Antibody Fv designs against the SAND domain of interferon-induced protein 75

The starting design was an antibody Fv that sat across loops and helices of the SAND domain of interferon-induced protein 75 from Mus caroli. All structures and outcomes here are a model's predictions, and none was checked by experiment.

Target sequence: NDAVDFLSPTFPVTCGKANGTLFQEKLKQGVSKKCIQNEAGDWLTVKEFLNEGRRATSKDWKKAIRCNGETLRQLEQKGLLF

Starting design: VH: QVQLQESGPGLVKPSETLSLTCTVSGFSASNYGVHWVRQAPGKGLEWLGVIFVGLGTKYNTPFTSRLTISVDTSKNQFSLKLSSVTAADTAVYYCARAESLAFAHWGQGTLVTVSS VL: EIVLTQSPDFQSVTPKEKVTITCRASQSVFTSLHWYQQKPDQSPKLLIKHASTLESGIPSRFSGSGSGTDFTLTINSLEAEDAATYYCQQSYRAPWTFGQGTKLEIK

Co-folded model of the target and the binder:
Amino acid sequence: NDAVDFLSPTFPVTCGKANGTLFQEKLKQGVSKKCIQNEAGDWLTVKEFLNEGRRATSKDWKKAIRCNGETLRQLEQKGLLF
Amino acid sequence: QVQLQESGPGLVKPSETLSLTCTVSGFSASNYGVHWVRQAPGKGLEWLGVIFVGLGTKYNTPFTSRLTISVDTSKNQFSLKLSSVTAADTAVYYCARAESLAFAHWGQGTLVTVSS
Amino acid sequence: EIVLTQSPDFQSVTPKEKVTITCRASQSVFTSLHWYQQKPDQSPKLLIKHASTLESGIPSRFSGSGSGTDFTLTINSLEAEDAATYYCQQSYRAPWTFGQGTKLEIK
Repeated sequence: NDAVDFLSPTFPVTCGKANGTLFQEKLKQGVSKKCIQNEAGDWLTVKEFLNEGRRATSKDWKKAIRCNGETLRQLEQKGLLF
Repeated sequence: QVQLQESGPGLVKPSETLSLTCTVSGFSASNYGVHWVRQAPGKGLEWLGVIFVGLGTKYNTPFTSRLTISVDTSKNQFSLKLSSVTAADTAVYYCARAESLAFAHWGQGTLVTVSS
Repeated sequence: EIVLTQSPDFQSVTPKEKVTITCRASQSVFTSLHWYQQKPDQSPKLLIKHASTLESGIPSRFSGSGSGTDFTLTINSLEAEDAATYYCQQSYRAPWTFGQGTKLEIK
């Protein structure tokens, strides 16, 4: 019963086998900003996280990155992303 | 056009359960969450909670023991039940939908009075 | 819980004047702060989202600014129709909370 807090300012995210924490307010400042902290503590852009997940060629990063089984596109459609 | 409309009894007796329905159109209840917000007469706005199909519910802390928010996706309807009501629960109750984390769409509100 | 404190609680103003309403958060909400207008017997209406973004259909005399803990709603040339109660609201962290409201009346 480890449900993700879907109203949290941070989300646990995955891309392929890569794991990280997305900081929504950092992403809000621009897609090129360092907004995901990986398990090693490194700060990554969305593109760098896609590279870790071996999804570097994805045309839609919101479909490639997931939170608790939902894509970020799905969360955006539900009004939970900026 | 996105529309939300609250309905339910306007009068509820103390200690009973307040039960409201929010009927939505212009979007599918399975794709968007609906929040409930109330406003006591002459007072400010108070967030009660939210439900998202597939993600669950979240309730404001004082209400966790009394509040149930649910959804019937086949009817495009959301429901609120608040048990053990008192006069302090007298308020206009709104359902609302957020876009980009801001309440862009609100129902018209329905006044519920708790009185003997 | 993040408490939002608005100032002033009440203001009586002359048409065409500039009005400033403030909202102070008890902890940083970054830019996840929104402004609503509510007229008597009506639902709240979104004016400004994410501190400074004007909602579609809202007159340009409304503007918002701020980040972190201090936020301002400005009405640059007040119209009679702007008589209403104004609320700030944060969506940074649940529970989502509203300020206590600022009532504007027209002289």

Numbering is sequential along each chain. Heavy-chain V50, F52 and L55 gathered around target F6, while heavy-chain W47 and K58 and light-chain A94 and W96 surrounded target L7. Heavy-chain CDR-H3 lay along the target's C-terminal stretch, and light-chain CDR-L1 hydrogen-bonded to target E25 and K28 on a helix.

1. The first mutant changed heavy-chain Y to S at position 32 and light-chain S to R at position 32. The tyrosine had rested on target Q77 and K78, and the serine had hydrogen-bonded to target E25 and K28. Predicted binding was about unchanged, so the start remained the working design. The arginine formed a salt bridge with target E25 and reached P9 and Q24, but lost the bond to K28, while the new heavy-chain serine only grazed the target. Gains and losses may have cancelled.

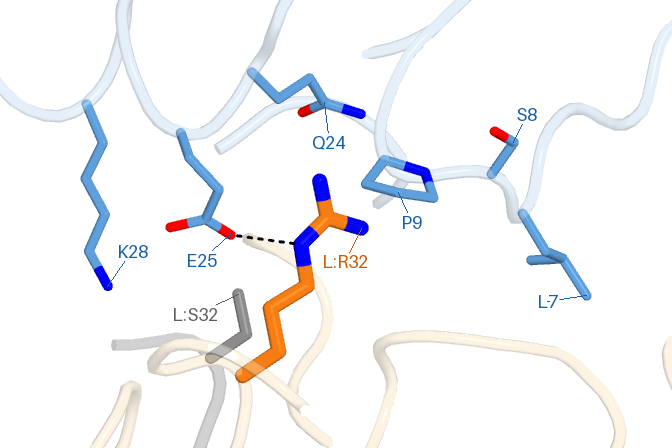
Light-chain S to R at position 32 near target P9, Q24, E25 and K28, with the old side chain gray, the new one orange and target residues blue. Only one of the repeated predictions is pictured each time, with dashes for its possible hydrogen bonds; the text goes by what most predictions agree on, which may be fewer bonds.

2. Heavy-chain N to D at position 31 came with heavy-chain A to I at position 98. The asparagine had only brushed target Q77 and K78, and the alanine target G79. Predicted affinity rose, and this became the working design. The isoleucine settled against target G79, plausibly filling space beside a residue with no side chain. The aspartate stayed near target K78, whose charge it could complement. Neither edit was tested alone.

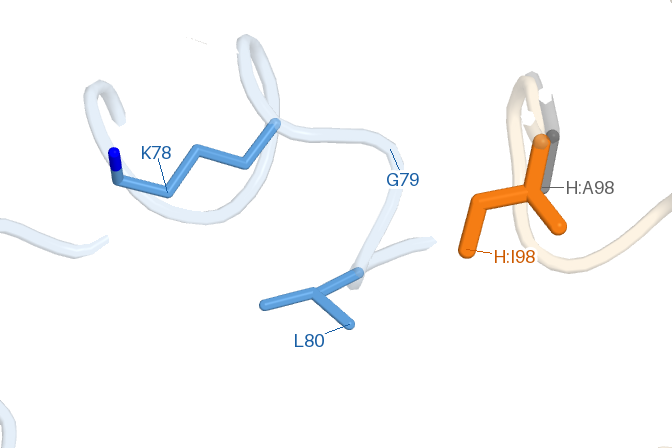
Heavy-chain A to I at position 98, with target K78, G79 and L80.

3. This mutant combined heavy-chain K to L at position 58, heavy-chain L to F at position 101 and light-chain R to W at position 93. The lysine had formed a salt bridge with target D5, the leucine had met target G79 and L80, and the arginine had touched target P9. The set was predicted to be severely damaging and was dropped. The model could not place the antibody reliably, leaving no contacts to interpret. Lost charge pairing and added bulk are both possible causes.

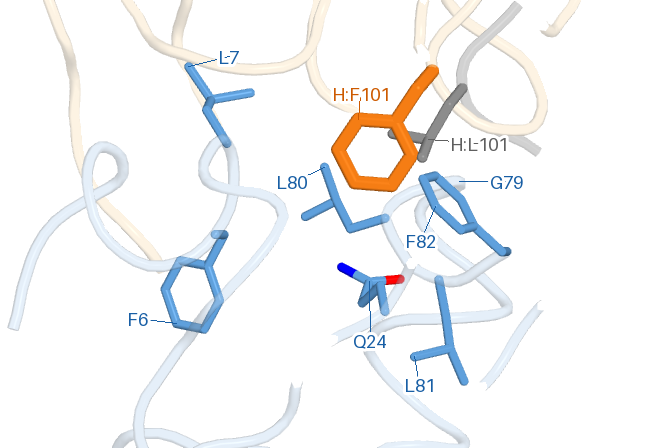
Heavy-chain L to F at position 101, with target F6, L7, Q24 and G79 through F82.

4. The edits were heavy-chain K to R at position 58, heavy-chain L to M at position 101 and light-chain Y to H at position 92. The old residues had touched target D5 and L7, G79 and L80, and P9 and E25, respectively. Predicted binding was reduced, and the working design stood. Those contacts survived, the methionine also reached target F82, and the histidine added a hydrogen bond to target E25, so the contacts do not explain the decline.

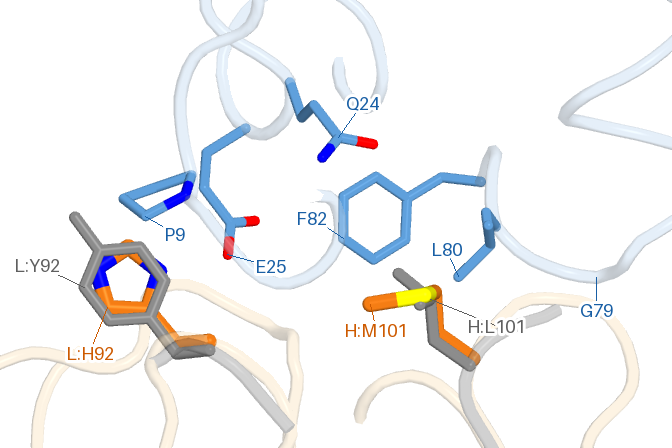
Heavy-chain L to M at position 101 and light-chain Y to H at position 92, with target P9, E25, L80 and F82.

5. Heavy-chain Y to H at position 32 accompanied light-chain V to I at position 29 and F to D at position 30. The tyrosine had leaned on target Q77 and K78, bonding to the Q77 backbone. The phenylalanine had covered target E25, which the valine skimmed. The combination was computed to be unfavorable and was discarded. The antibody sat differently, and none of the new residues held a lasting contact. Repulsion between the aspartate and target E25 may have contributed.

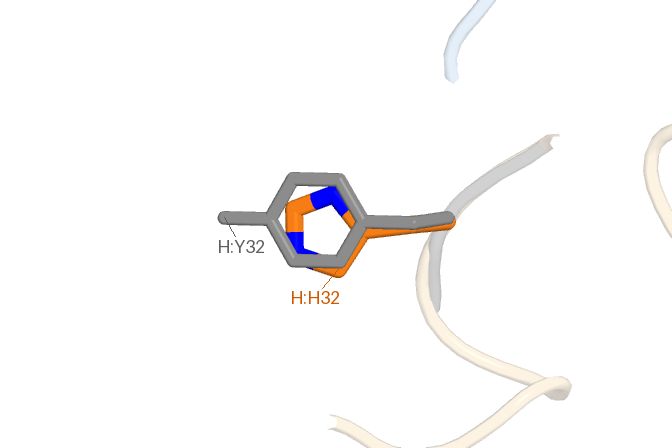
Heavy-chain Y to H at position 32, with the old binder laid onto the new pose and no target residue close enough to draw.

6. Heavy-chain F to I at position 52 joined light-chain S to N at position 32 and W to F at position 96. The phenylalanine had lain against target K78 and L80, the serine had bonded to target E25 and K28, and the tryptophan had flanked target L7. Predicted affinity fell, and the edits were not kept. The isoleucine traded target K78 for F6, the light-chain positions kept their partners, and new heavy-chain backbone bonds reached target K78. The smaller hydrophobic side chains perhaps buried less surface.

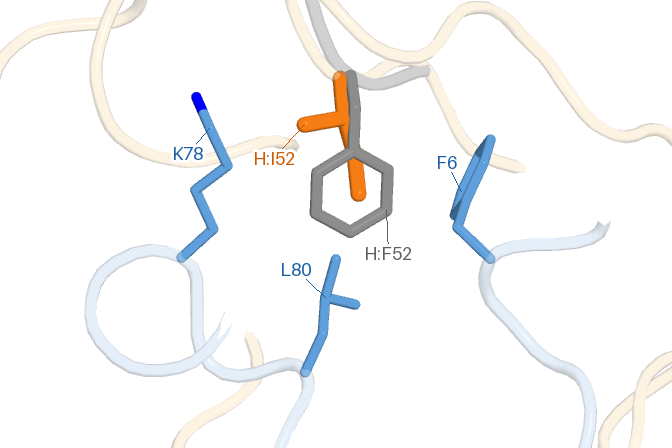
Heavy-chain F to I at position 52, with target F6, K78 and L80.

7. This mutant carried heavy-chain D to N at position 31 and I to A at position 98, plus light-chain A to S at position 94. The aspartate had grazed target K78, the isoleucine had covered target G79, and the alanine had touched target L7. By the model it was less likely to bind, and it was set aside. The serine still met target L7, but packing against G79 faded. Undoing mutant 2 probably explains the loss, although the serine may share in it.

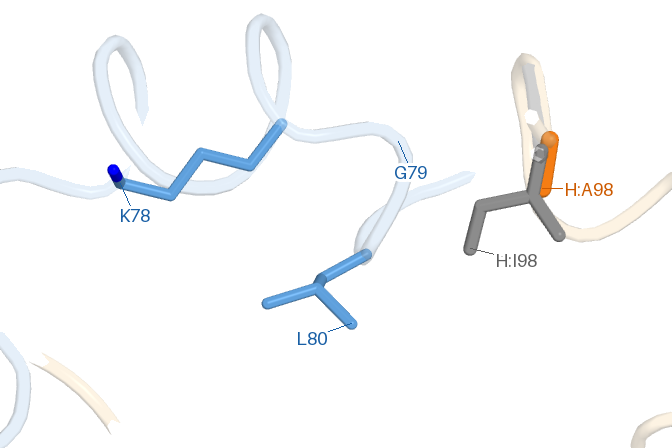
Heavy-chain I to A at position 98, with target K78, G79 and L80.

8. Heavy-chain L to K at position 101 came with light-chain V to I at position 29 and A to G at position 94. The leucine had made a backbone bond to target G79 and rested on L80. The valine had skimmed target E25, and the alanine had pressed against target L7. Predicted binding was greatly improved, making this the working design. The lysine kept the leucine's contacts and added a hydrogen bond to target Q24, and heavy-chain S100 bonded to the target F82 backbone. The glycine made a backbone-to-backbone hydrogen bond with target L7, perhaps because losing the methyl group allowed a closer approach. The isoleucine remained peripheral.

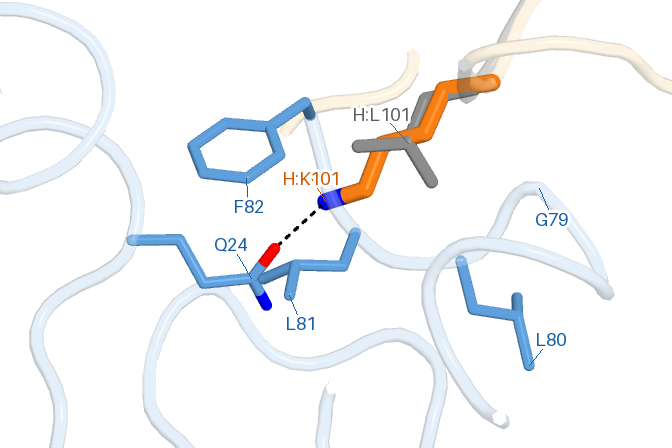
Heavy-chain L to K at position 101, with target Q24 and G79 through F82.

9. The edits were heavy-chain S to K at position 30, which had brushed target K78, and light-chain S to T at position 52, which had no lasting contact. They were predicted to be tolerated, with no clear gain, and were not carried forward. Neither new residue engaged the target further, as might be expected at the rim. Light-chain S32 lost its bond to target K28 without evident cost.

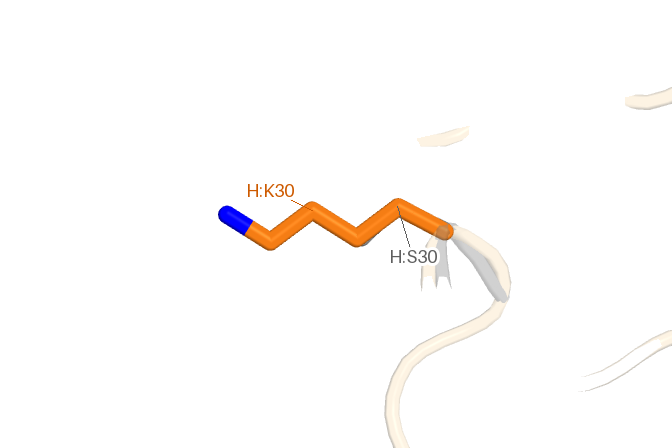
Heavy-chain S to K at position 30, with no target residue close enough to draw.

10. Heavy-chain Y to T at position 32 and V to F at position 50 were combined with light-chain T to H at position 31. The tyrosine had touched target K78, the valine had touched target F6, and the threonine had hydrogen-bonded to target K28. Predicted affinity fell, leaving the working design in place. All those contacts disappeared. The phenylalanine met target L7 and L80 instead, while heavy-chain F52 lost target F6 and L80 and heavy-chain K58 lost its salt bridge. The larger ring may have displaced its neighbors, though the lost hydrogen bond could also matter.

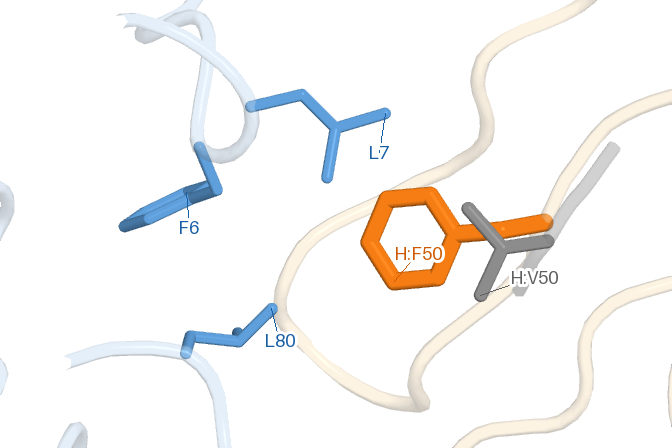
Heavy-chain V to F at position 50, with target F6, L7 and L80.

11. This mutant made heavy-chain D to N at position 31 and S to A at position 100, with light-chain I to V at position 29. The aspartate's backbone had bonded to target K78, the serine had bonded to the target F82 backbone, and the isoleucine had grazed target E25. The result was computed to be unfavorable and was not kept. Both hydrogen bonds vanished, and new packing against target L81 and F82 apparently did not compensate.

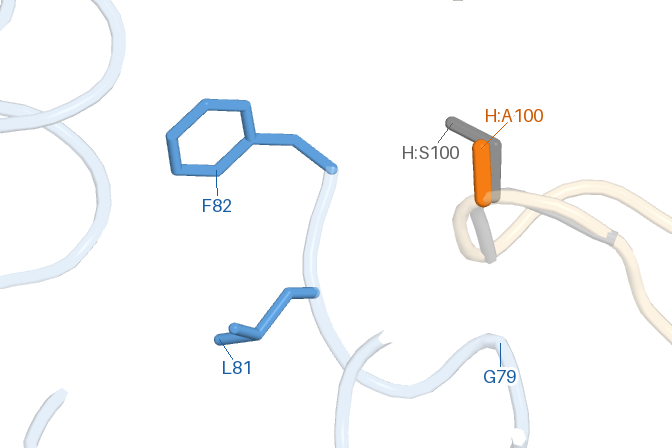
Heavy-chain S to A at position 100, with target G79, L81 and F82.

12. The heavy-chain edits were S to K at position 30, Y to H at position 32 and V to A at position 34. The serine had brushed target K78, the tyrosine had rested on it, and the valine had made no stable contact. Predicted affinity rose slightly, and this became the working design. The lysine and histidine made only glancing contact and the alanine none that lasted, leaving the small gain unexplained.

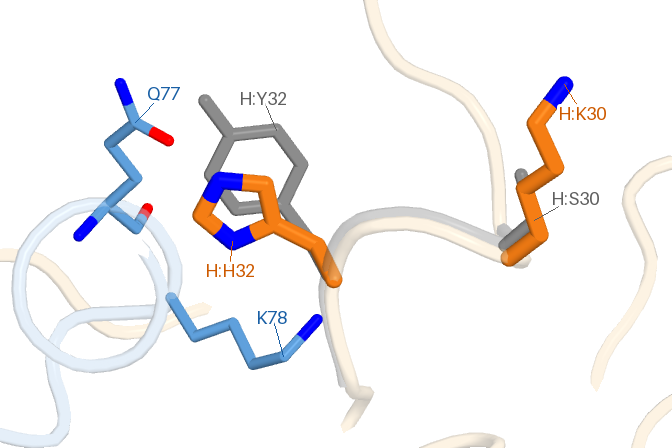
Heavy-chain Y to H at position 32 and S to K at position 30, with target Q77 and K78.

13. Heavy-chain H to E at position 32 and K to L at position 101 accompanied light-chain I to V at position 29. The histidine had skimmed target Q77 and K78, the lysine had engaged target Q24, G79 and L80, and the isoleucine had grazed target E25. Predicted binding was essentially unchanged, and the working design stayed. The leucine lost the bond to target Q24 but kept G79 and L80, while the glutamate settled against target Q77. Either that bond mattered little or the other edits offset its loss.

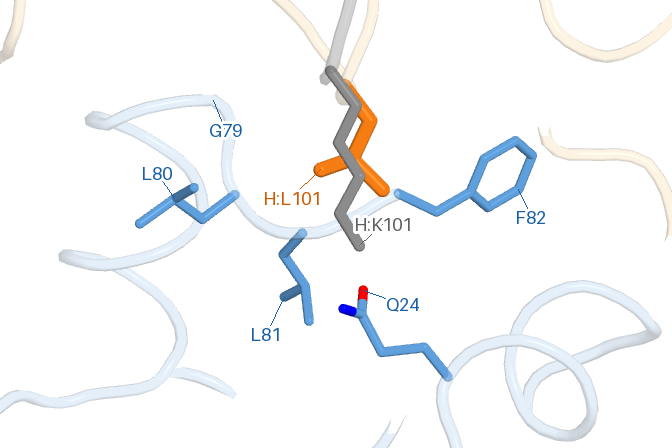
Heavy-chain K to L at position 101, with target Q24 and G79 through F82.

14. Heavy-chain K to L at position 101 was paired with light-chain G to A at position 94. The lysine had bonded to target Q24 and G79, and the glycine to the target L7 backbone. Predicted binding was reduced, and the pair was dropped. The Q24 bond again disappeared, and the alanine touched target L7 without a backbone bond. Since mutant 13 tolerated the same leucine, losing the glycine is the likelier cause, though it was never tested alone.

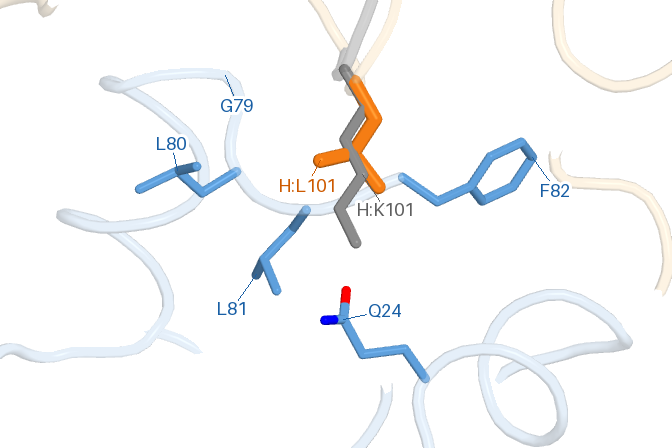
Heavy-chain K to L at position 101, beside target Q24, G79, L80 and L81.

Mutant 12 was the best design overall, with predicted binding greatly improved over the start. It carried heavy-chain K30, D31, H32, A34, I98 and K101 and light-chain I29 and G94, accumulated through mutants 2, 8 and 12.

Final design: VH: QVQLQESGPGLVKPSETLSLTCTVSGFSAKDHGAHWVRQAPGKGLEWLGVIFVGLGTKYNTPFTSRLTISVDTSKNQFSLKLSSVTAADTAVYYCARIESKAFAHWGQGTLVTVSS VL: EIVLTQSPDFQSVTPKEKVTITCRASQSIFTSLHWYQQKPDQSPKLLIKHASTLESGIPSRFSGSGSGTDFTLTINSLEAEDAATYYCQQSYRGPWTFGQGTKLEIK

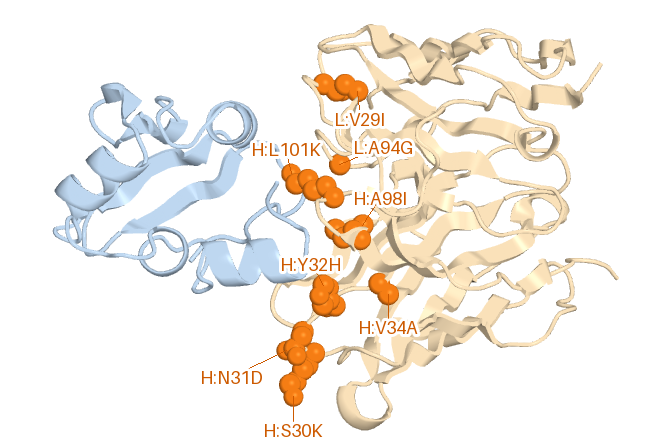
The whole final complex, with the target pale blue, the binder pale orange and side chains that differ from the start as orange spheres.

Around target F6 and L7, the predictions favor a hydrophobic cradle of heavy-chain W47, V50, F52 and L55 and light-chain W96. Beside it, they favor heavy-chain K58 to pair with target D5, and glycine at light-chain position 94 to let the backbones meet. Along target K78 to F82, they favor heavy-chain D31, a hydrophobic I98, the hydroxyl of S100, and lysine, or possibly leucine, at position 101 with its backbone bonded to target G79. At target E25 and K28, they favor the aromatic light-chain F30 and Y92 alongside the hydrogen-bonding T31, S32 and H50.

Because edits always came in groups, the cautions are inferences. The predictions lean against aromatic bulk at heavy-chain positions 50 and 101, smaller replacements for heavy-chain F52 and light-chain W96, an acidic residue facing target E25, and a side chain at light-chain position 94.